# Reading replacements in an antibody against a DUF3718 protein

The target is a DUF3718 domain-containing protein from Alteromonas.

Target sequence: MNYFKLAGVIAALSVSSQIKAQDIQFVAADNSQETKLCVSAVNNELDTMKGQLFRMGMGDAVRRNVNRITCNDMSVAKFAHKYRAQDTFVYLNNRSAYGNKAKPSVTINDLAQTNSSDEPIIVYVSSAR

Starting antibody Fv, numbered sequentially along each chain: VH: QVQLQESGPGLVKPSETLSLTCTVSGFISKKDLWHWVRQAPGKGLEWLGVIVANGITKYNTPFTSRLTISVDTSKNQFSLKLSSVTAADTAVYYCARGIAPYFDHWGQGTLVTVSS VL: EIVLTQSPDFQSVTPKEKVTITCRASQSVDDDLHWYQQKPDQSPKLLIKHASTLLSGIPSRFSGSGSGTDFTLTINSLEAEDAATYYCQQWDSGPLTFGQGTKLEIK

Structure prediction before any mutation:
């Protein structure tokens, strides 16, 4: 049985389907407000993410920032979807323009344990906009 | 576990400045949103404005010319000043906290009466 | 500015009855609608966030539903301690706003 590592999005990811859940650690590549948004989104931290979005425009730019910011070359909604951050995904996707939406789907087979050790897979998170 | 306590004069004369302080038990985090909300006797809740730890504010539209919210993180306090008050500013004033823009912690409120 | 209109303004209710309170937003707020309870002479307390998420420690007789413009707070089997004023509150765009409140009294 071949194992594939789940690696950071900046680097090409190799994944395989597996029964075991893999611990993933998301590490901010910088201290920007955009990267903080990306990290809170992918960690499924809904309240923290909503607070971050609020502060980035004091409530006036939430939908604009959801659509302008990318996380590891994906829209914020697609980034949350890729890593199964369901609560943040739903929030972000509902506020995303058509091209930034991800289709809701079962993605269990898209993630696989690529390492049998207890060490987490590190995904570095960077943002643009 | 976070506790909020309003303090300040309970009586203010018309045309003067209403000044209140909210003291926060514990730590003022960069993630926190610190709000002022008021409630006139027998009336509903009215949002006044919000401040974050770095001093950035947003005020409700009717108050933009009269309201100042400030923060002193070294004292774990944030403050309200409302200038040129009238009897319409008589209310219970609450300070409140949220990580997102809803209020998960409230002070007990302080009545401020505007009267000669 | 998004206006939140609650209905009814006032309701006198019998214990153990089901109570329904509505909140209508002047434009869509998606799921960014929150409910507070304010008992007489007390500060408001958050009951429900994001339309339907019940906060820890809130009795399960409280529930919320809705999205977009039409929202409902339901109290299944009202208890005497539920006599209070209930407010909806939104954050989606513009300034934060509250509904005008719904006062519940016990018959």
């Amino acid at each position: 049985m071949n194992y594939f590592k789940l690696a950071g999005v900046i680097a090409a990811l190799s994944v395989s389907s597996q029964i075991k859940a893999q611990d993933i650690q998301f590490v901010a590549a910088d201290n920007s407000q955009e990267t903080k948004l990306c990290v809170s989104a992918v960690n499924n931290e809904l309240d923290t993410m909503k607070g971050q979005l609020f502060r980035m425009g004091m409530g006036d730019a939430v939908r604009r920032n959801v659509n302008r910011i990318t996380c590891n070359d994906m829209s914020v909604a697609k980034f949350a979807h890729k890593y199964r951050a369901q609560d943040t995904f739903v929030y972000l996707n509902n506020r995303s323009a058509y091209g930034n939406k991800a289709k809701p789907s079962v993605t269990i087979n898209d993630l696989a344990q690529t390492n049998s050790s207890d060490e987490p897979i590190i995904v570095y998170v960077s943002s643009a906009r | 576990q976070v506790q909020l306590q309003e303090s300040g004069p309970g009586l203010v004369k018309p045309s003067e400045t209403l000044s209140l302080t909210c003291t926060v038990s514990g730590f003022i985090s960069k993630k926190d949103l610190w709000h002022w909300v008021r409630q006139a006797p027998g009336k509903g809740l009215e949002w006044l404005g919000v401040i974050v730890a770095n001093g950035i504010t947003k005020y409700n539209t009717p108050f933009t010319s009269r309201l100042t919210i400030s923060v002193d993180t070294s004292k774990n306090q944030f403050s309200l000043k409302l200038s040129s008050v009238t009897a319409a500013d008589t209310a219970v004033y609450y300070c409140a906290r949220g990580i997102a823009p809803y209020f998960d912690h409230w002070g007990q409120g302080t009545l401020v009466t505007v009267s000669s | 500015e998004i206006v939140l209109t609650q209905s009814p303004d006032f309701q006198s209710v019998t214990p153990k009855e089901k109570v329904t309170i509505t909140c209508r937003a002047s434009q869509s707020v998606d799921d960014d609608l929150h409910w507070y309870q304010q008992k007489p002479d007390q500060s408001p307390k958050l009951l429900i966030k994001h339309a339907s998420t019940l906060l820890s420690g809130i009795p399960s007789r409280f529930s919320g539903s809705g999205s977009g413009t039409d929202f409902t707070l339901t109290i299944n089997s009202l208890e005497a301690e539920d006599a209070a004023t209930y407010y909806c509150q939104q954050w989606d765009s513009g300034p934060l706003t509250f509904g005008q409140g719904t006062k519940l009294e016990i018959k």

All structures and binding changes here are computed rather than measured, reflecting how a structure prediction model rates each mutant's interface.

## 1. Heavy P101I

Heavy Pro101, in CDR-H3, grazes target Lys50. What happens when isoleucine takes its place?

Predicted binding is far weaker, so the starting design remains the running best. The mutant cannot be placed reliably on the target, leaving no contacts to interpret. Proline's rigid ring may hold the loop in a shape that fits.

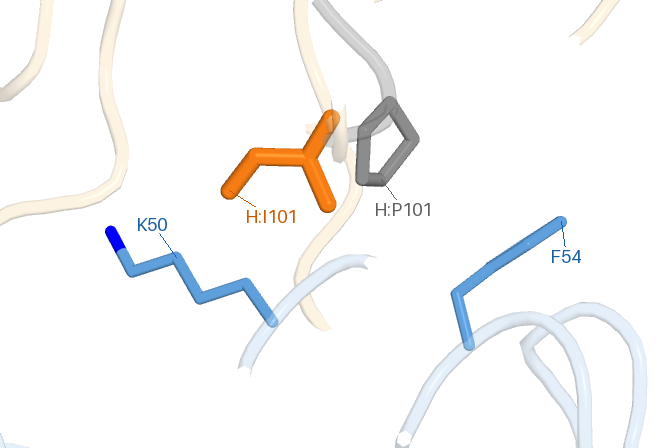
Heavy P101I beside target Lys50 and Phe54, with the old side chain gray, the new one orange and target residues blue. Dashes in these pictures mark polar contacts in a single prediction; the text goes by what most predictions agree on, which may be fewer bonds.

## 2. Heavy K30D

In CDR-H1, heavy Lys30 lies near another positive charge, target Lys36. How does aspartate fare here?

It gives stronger predicted binding, and K30D joins the running best. Heavy Asp30 only brushes target Lys36 and Arg55, so the gain probably comes from relieving repulsion and placing a negative charge near these basic residues.

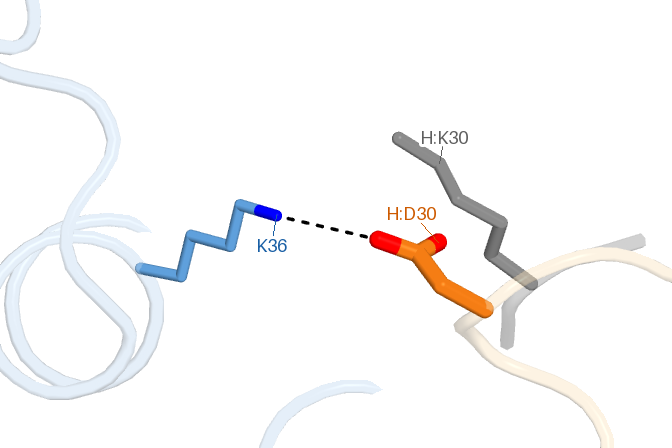
Heavy K30D with target Lys36.

## 3. Heavy A100K

Heavy Ala100 of CDR-H3 rests against target Asp47. What does lysine do in this spot?

The mutant is predicted to bind much more weakly and is dropped. No trustworthy arrangement of the complex emerges. Although lysine could in principle pair with aspartate, there may be too little room for its long side chain.

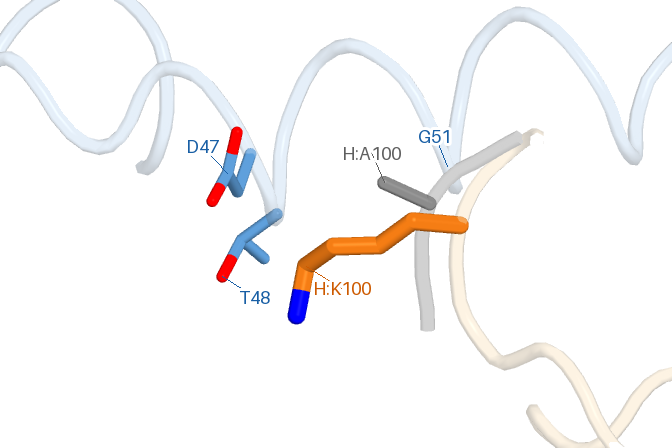
Heavy A100K with target Asp47, Thr48 and Gly51.

## 4. Light D92Y

Light Asp92, in CDR-L3, forms a salt bridge with target Arg95. What follows from replacing it with tyrosine?

Predicted binding weakens, and aspartate stays. The tyrosine hydrogen-bonds to target Arg63, but that neutral contact apparently cannot make up for the lost charge pair.

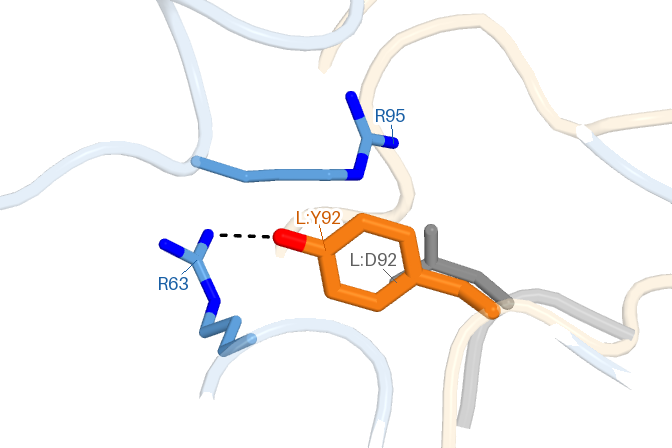
Light D92Y with target Arg63 and Arg95.

## 5. Light D31T

In the running best, light Asp31 of CDR-L1 just reaches target Lys50. Does threonine make a difference?

Predicted binding is about the same, and the replacement is not kept. Threonine finds no consistent partner. The aspartate's salt bridge to target Arg95, seen in the starting design, is already absent from the running best, so there may be little to lose.

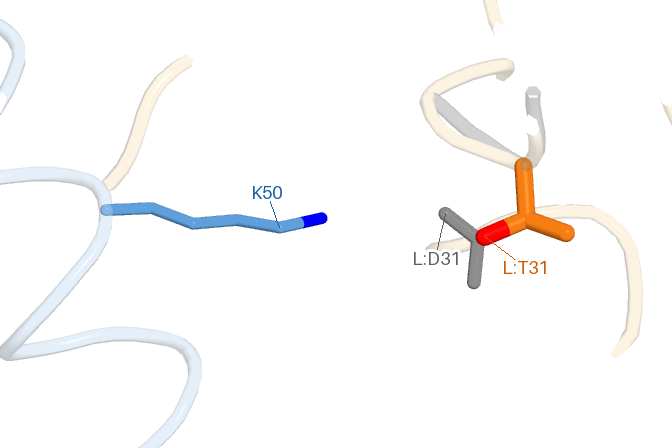
Light D31T with target Lys50.

## 6. Heavy I99D

Heavy Ile99, in CDR-H3, makes glancing contact with target Asp47, Gly51 and Arg55. What if it becomes aspartate?

The result is weaker predicted binding, so isoleucine remains. Aspartate skims target Gly51 and Arg55 without forming a salt bridge. Elsewhere, heavy Val52 loses its packing against target Arg55, and heavy Tyr102 its hydrogen bond to target Asp47. A new negative charge near that acidic residue may unsettle the loop and its neighbors.

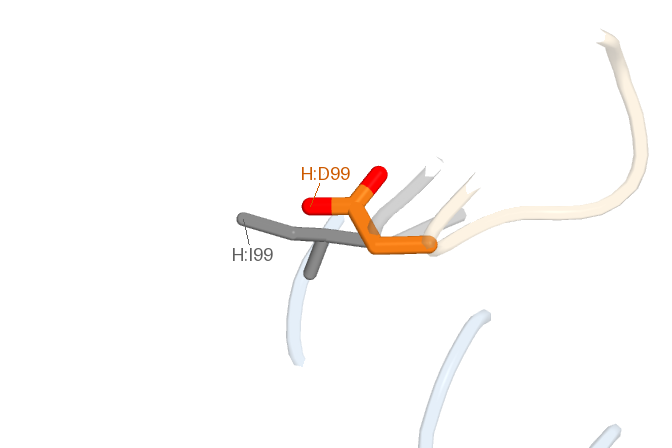
Heavy I99D, with no target residue near enough to draw.

## 7. Heavy K31N

Heavy Lys31 of CDR-H1 has a backbone hydrogen bond with target Arg55. How does asparagine compare?

There is essentially no change in predicted binding, and the running best keeps lysine. Asparagine preserves the backbone bond and adds a hydrogen bond to the same arginine, perhaps gaining no more than it gives up in bonds to water.

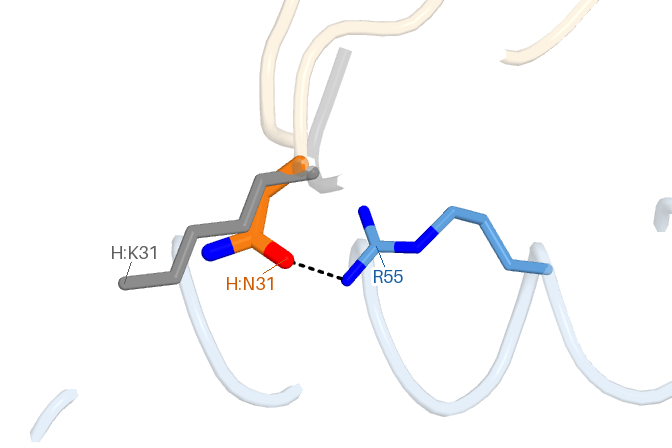
Heavy K31N with target Arg55.

## 8. Heavy K31Q

Glutamine carries the same amide on a longer arm. What happens when it replaces heavy Lys31, with its backbone bond to target Arg55?

Predicted binding holds level, and lysine again stays. Glutamine retains the bond and also lies against the arginine. The backbone interaction, available to either residue, is probably what counts.

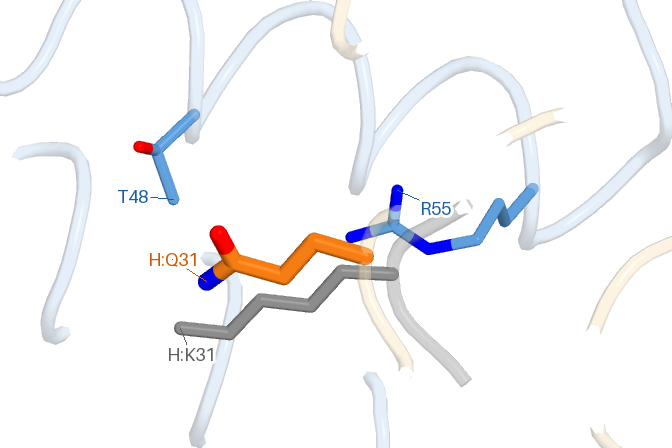
Heavy K31Q with target Thr48 and Arg55.

## 9. Heavy L33T

Heavy Leu33, in CDR-H1, presses against target Arg55, and in the starting design also against target Phe54. What comes of switching to threonine?

Far weaker binding is predicted, so leucine is retained. The mutant's position on the target is too uncertain to read. Shorter and more polar, threonine plausibly fails to fill the nonpolar space that leucine occupies.

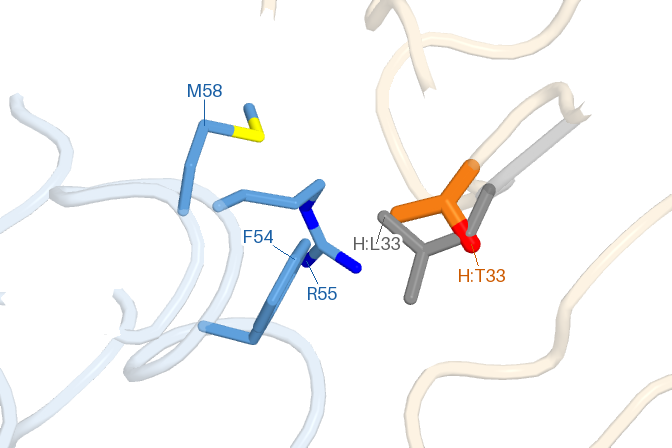
Heavy L33T with target Phe54, Arg55 and Met58.

## 10. Light W91L

Light Trp91 of CDR-L3 sits against target Phe54. How does the smaller leucine perform?

Predicted binding becomes stronger, and light W91L is carried forward alongside heavy K30D. Leucine meets the same phenylalanine, so the contacts alone do not explain the gain. It may simply fit there more easily than tryptophan's broad, rigid rings.

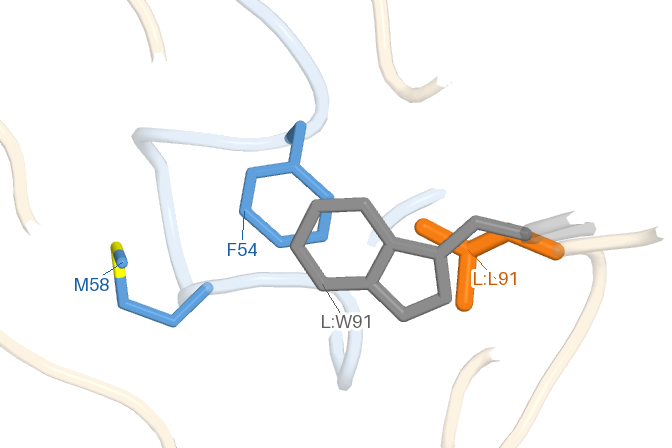
Light W91L with target Phe54 and Met58.

## 11. Light D30Y

Light Asp30, in CDR-L1, makes a salt bridge with target Arg63. What is the effect of tyrosine here?

This mutant has stronger predicted binding and becomes the running best. Tyrosine lies across target Arg63, Asn94 and Arg95. Its broad contact seems to outweigh losing both the original salt bridge and one between light Asp32 and target Arg95. The same replacement weakens predicted binding at light position 92, so placement appears to matter as much as charge.

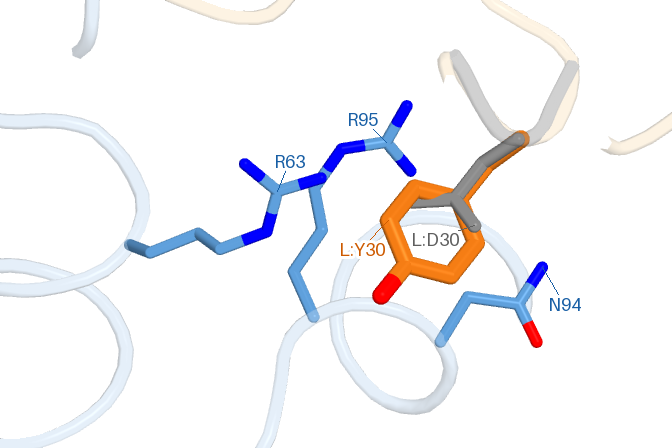
Light D30Y with target Arg63, Asn94 and Arg95.

## 12. Heavy K31I

Heavy Lys31 still makes its backbone hydrogen bond with target Arg55. What does nonpolar isoleucine change?

Predicted binding hardly moves, leaving the running best as it is. Isoleucine keeps the bond and leans on the arginine. Charged, polar and nonpolar residues all fare alike here, supporting the idea that the backbone does the work.

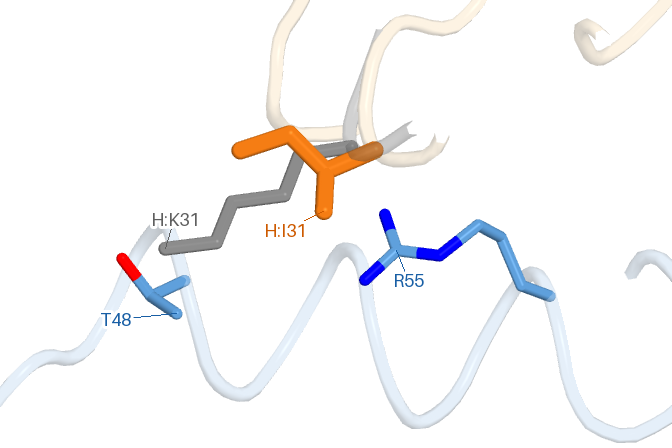
Heavy K31I with target Thr48 and Arg55.

## 13. Light S28T

Light Ser28 of CDR-L1 has no lasting contact with the target. Does threonine's extra methyl group matter?

The mutant is predicted to bind about as well, and serine stays. Threonine comes just within reach of target Arg63, probably too marginal a contact to contribute.

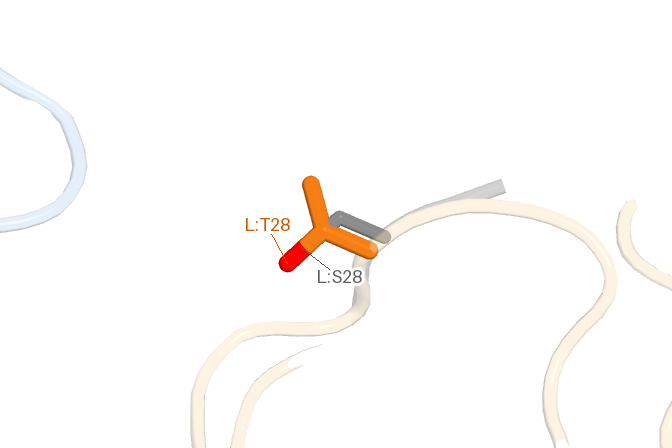
Light S28T, with no target residue close enough to show.

## 14. Heavy K58Y

Heavy Lys58, in CDR-H2, lies along target Met58 and forms a salt bridge with target Asp60. How does tyrosine do instead?

Predicted binding is weaker, and the replacement is set aside. Tyrosine still touches target Met58, but the salt bridge disappears, as does heavy Ile56's contact with that methionine. Lysine likely suits this spot because it offers both a nonpolar stem and a charged tip.

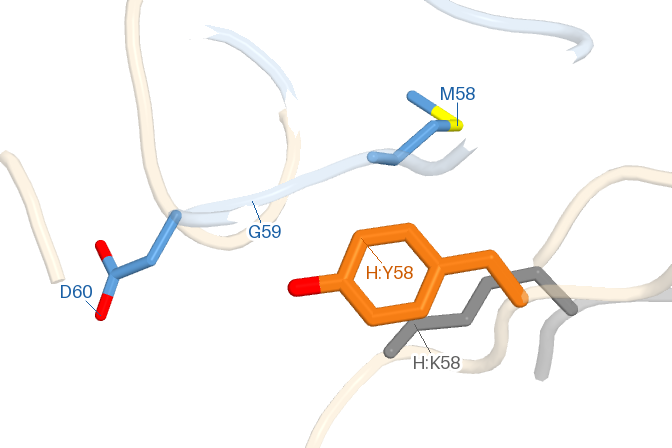
Heavy K58Y with target Met58, Gly59 and Asp60.

## The overall best and what the target wants

The best design combines heavy K30D, light W91L and light D30Y. Its predicted binding is far stronger than the starting design's, though confidence in the modelled interface is moderate.

Final sequence: VH: QVQLQESGPGLVKPSETLSLTCTVSGFISDKDLWHWVRQAPGKGLEWLGVIVANGITKYNTPFTSRLTISVDTSKNQFSLKLSSVTAADTAVYYCARGIAPYFDHWGQGTLVTVSS VL: EIVLTQSPDFQSVTPKEKVTITCRASQSVYDDLHWYQQKPDQSPKLLIKHASTLLSGIPSRFSGSGSGTDFTLTINSLEAEDAATYYCQQLDSGPLTFGQGTKLEIK

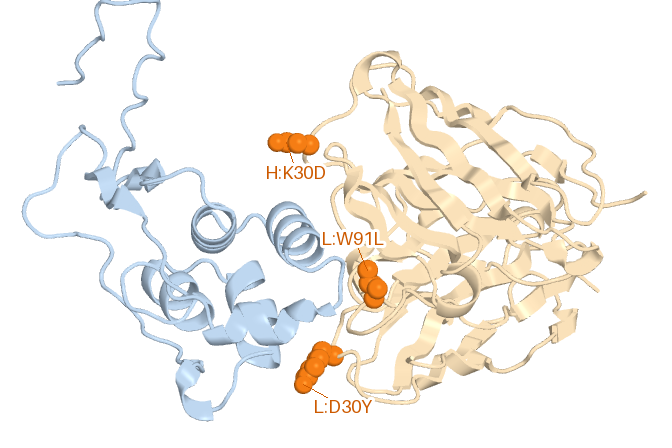
The whole final complex, with the target pale blue, the antibody pale orange and side chains that differ from the start as orange spheres.

Around target Phe54 and Met58, the predictions favor nonpolar side chains: heavy Leu33, Val50, Val52, Ile56 and Pro101, with leucine preferred to tryptophan at light position 91. Near target Asp47, they favor nonpolar heavy Ile99 and small heavy Ala100, while heavy Tyr102 and light His50 supply hydrogen bonds.

Opposite charges complete the modelled interface. Heavy Lys58 pairs with target Asp60, light Lys49 with target Asp47, light Asp32 with target Lys50, and light Asp92 with target Arg63 and Arg95. Tyrosine at light position 30 is favored for covering those arginines, and aspartate at heavy position 30 for facing target Lys36. Heavy position 31 and light positions 28 and 31 tolerate the replacements tried.

The predictions argue against a positive charge beside target Lys36, charged residues at heavy positions 99 and 100, losing heavy Pro101, making heavy Leu33 small and polar, or trading the salt bridges of heavy Lys58 and light Asp92 for tyrosine.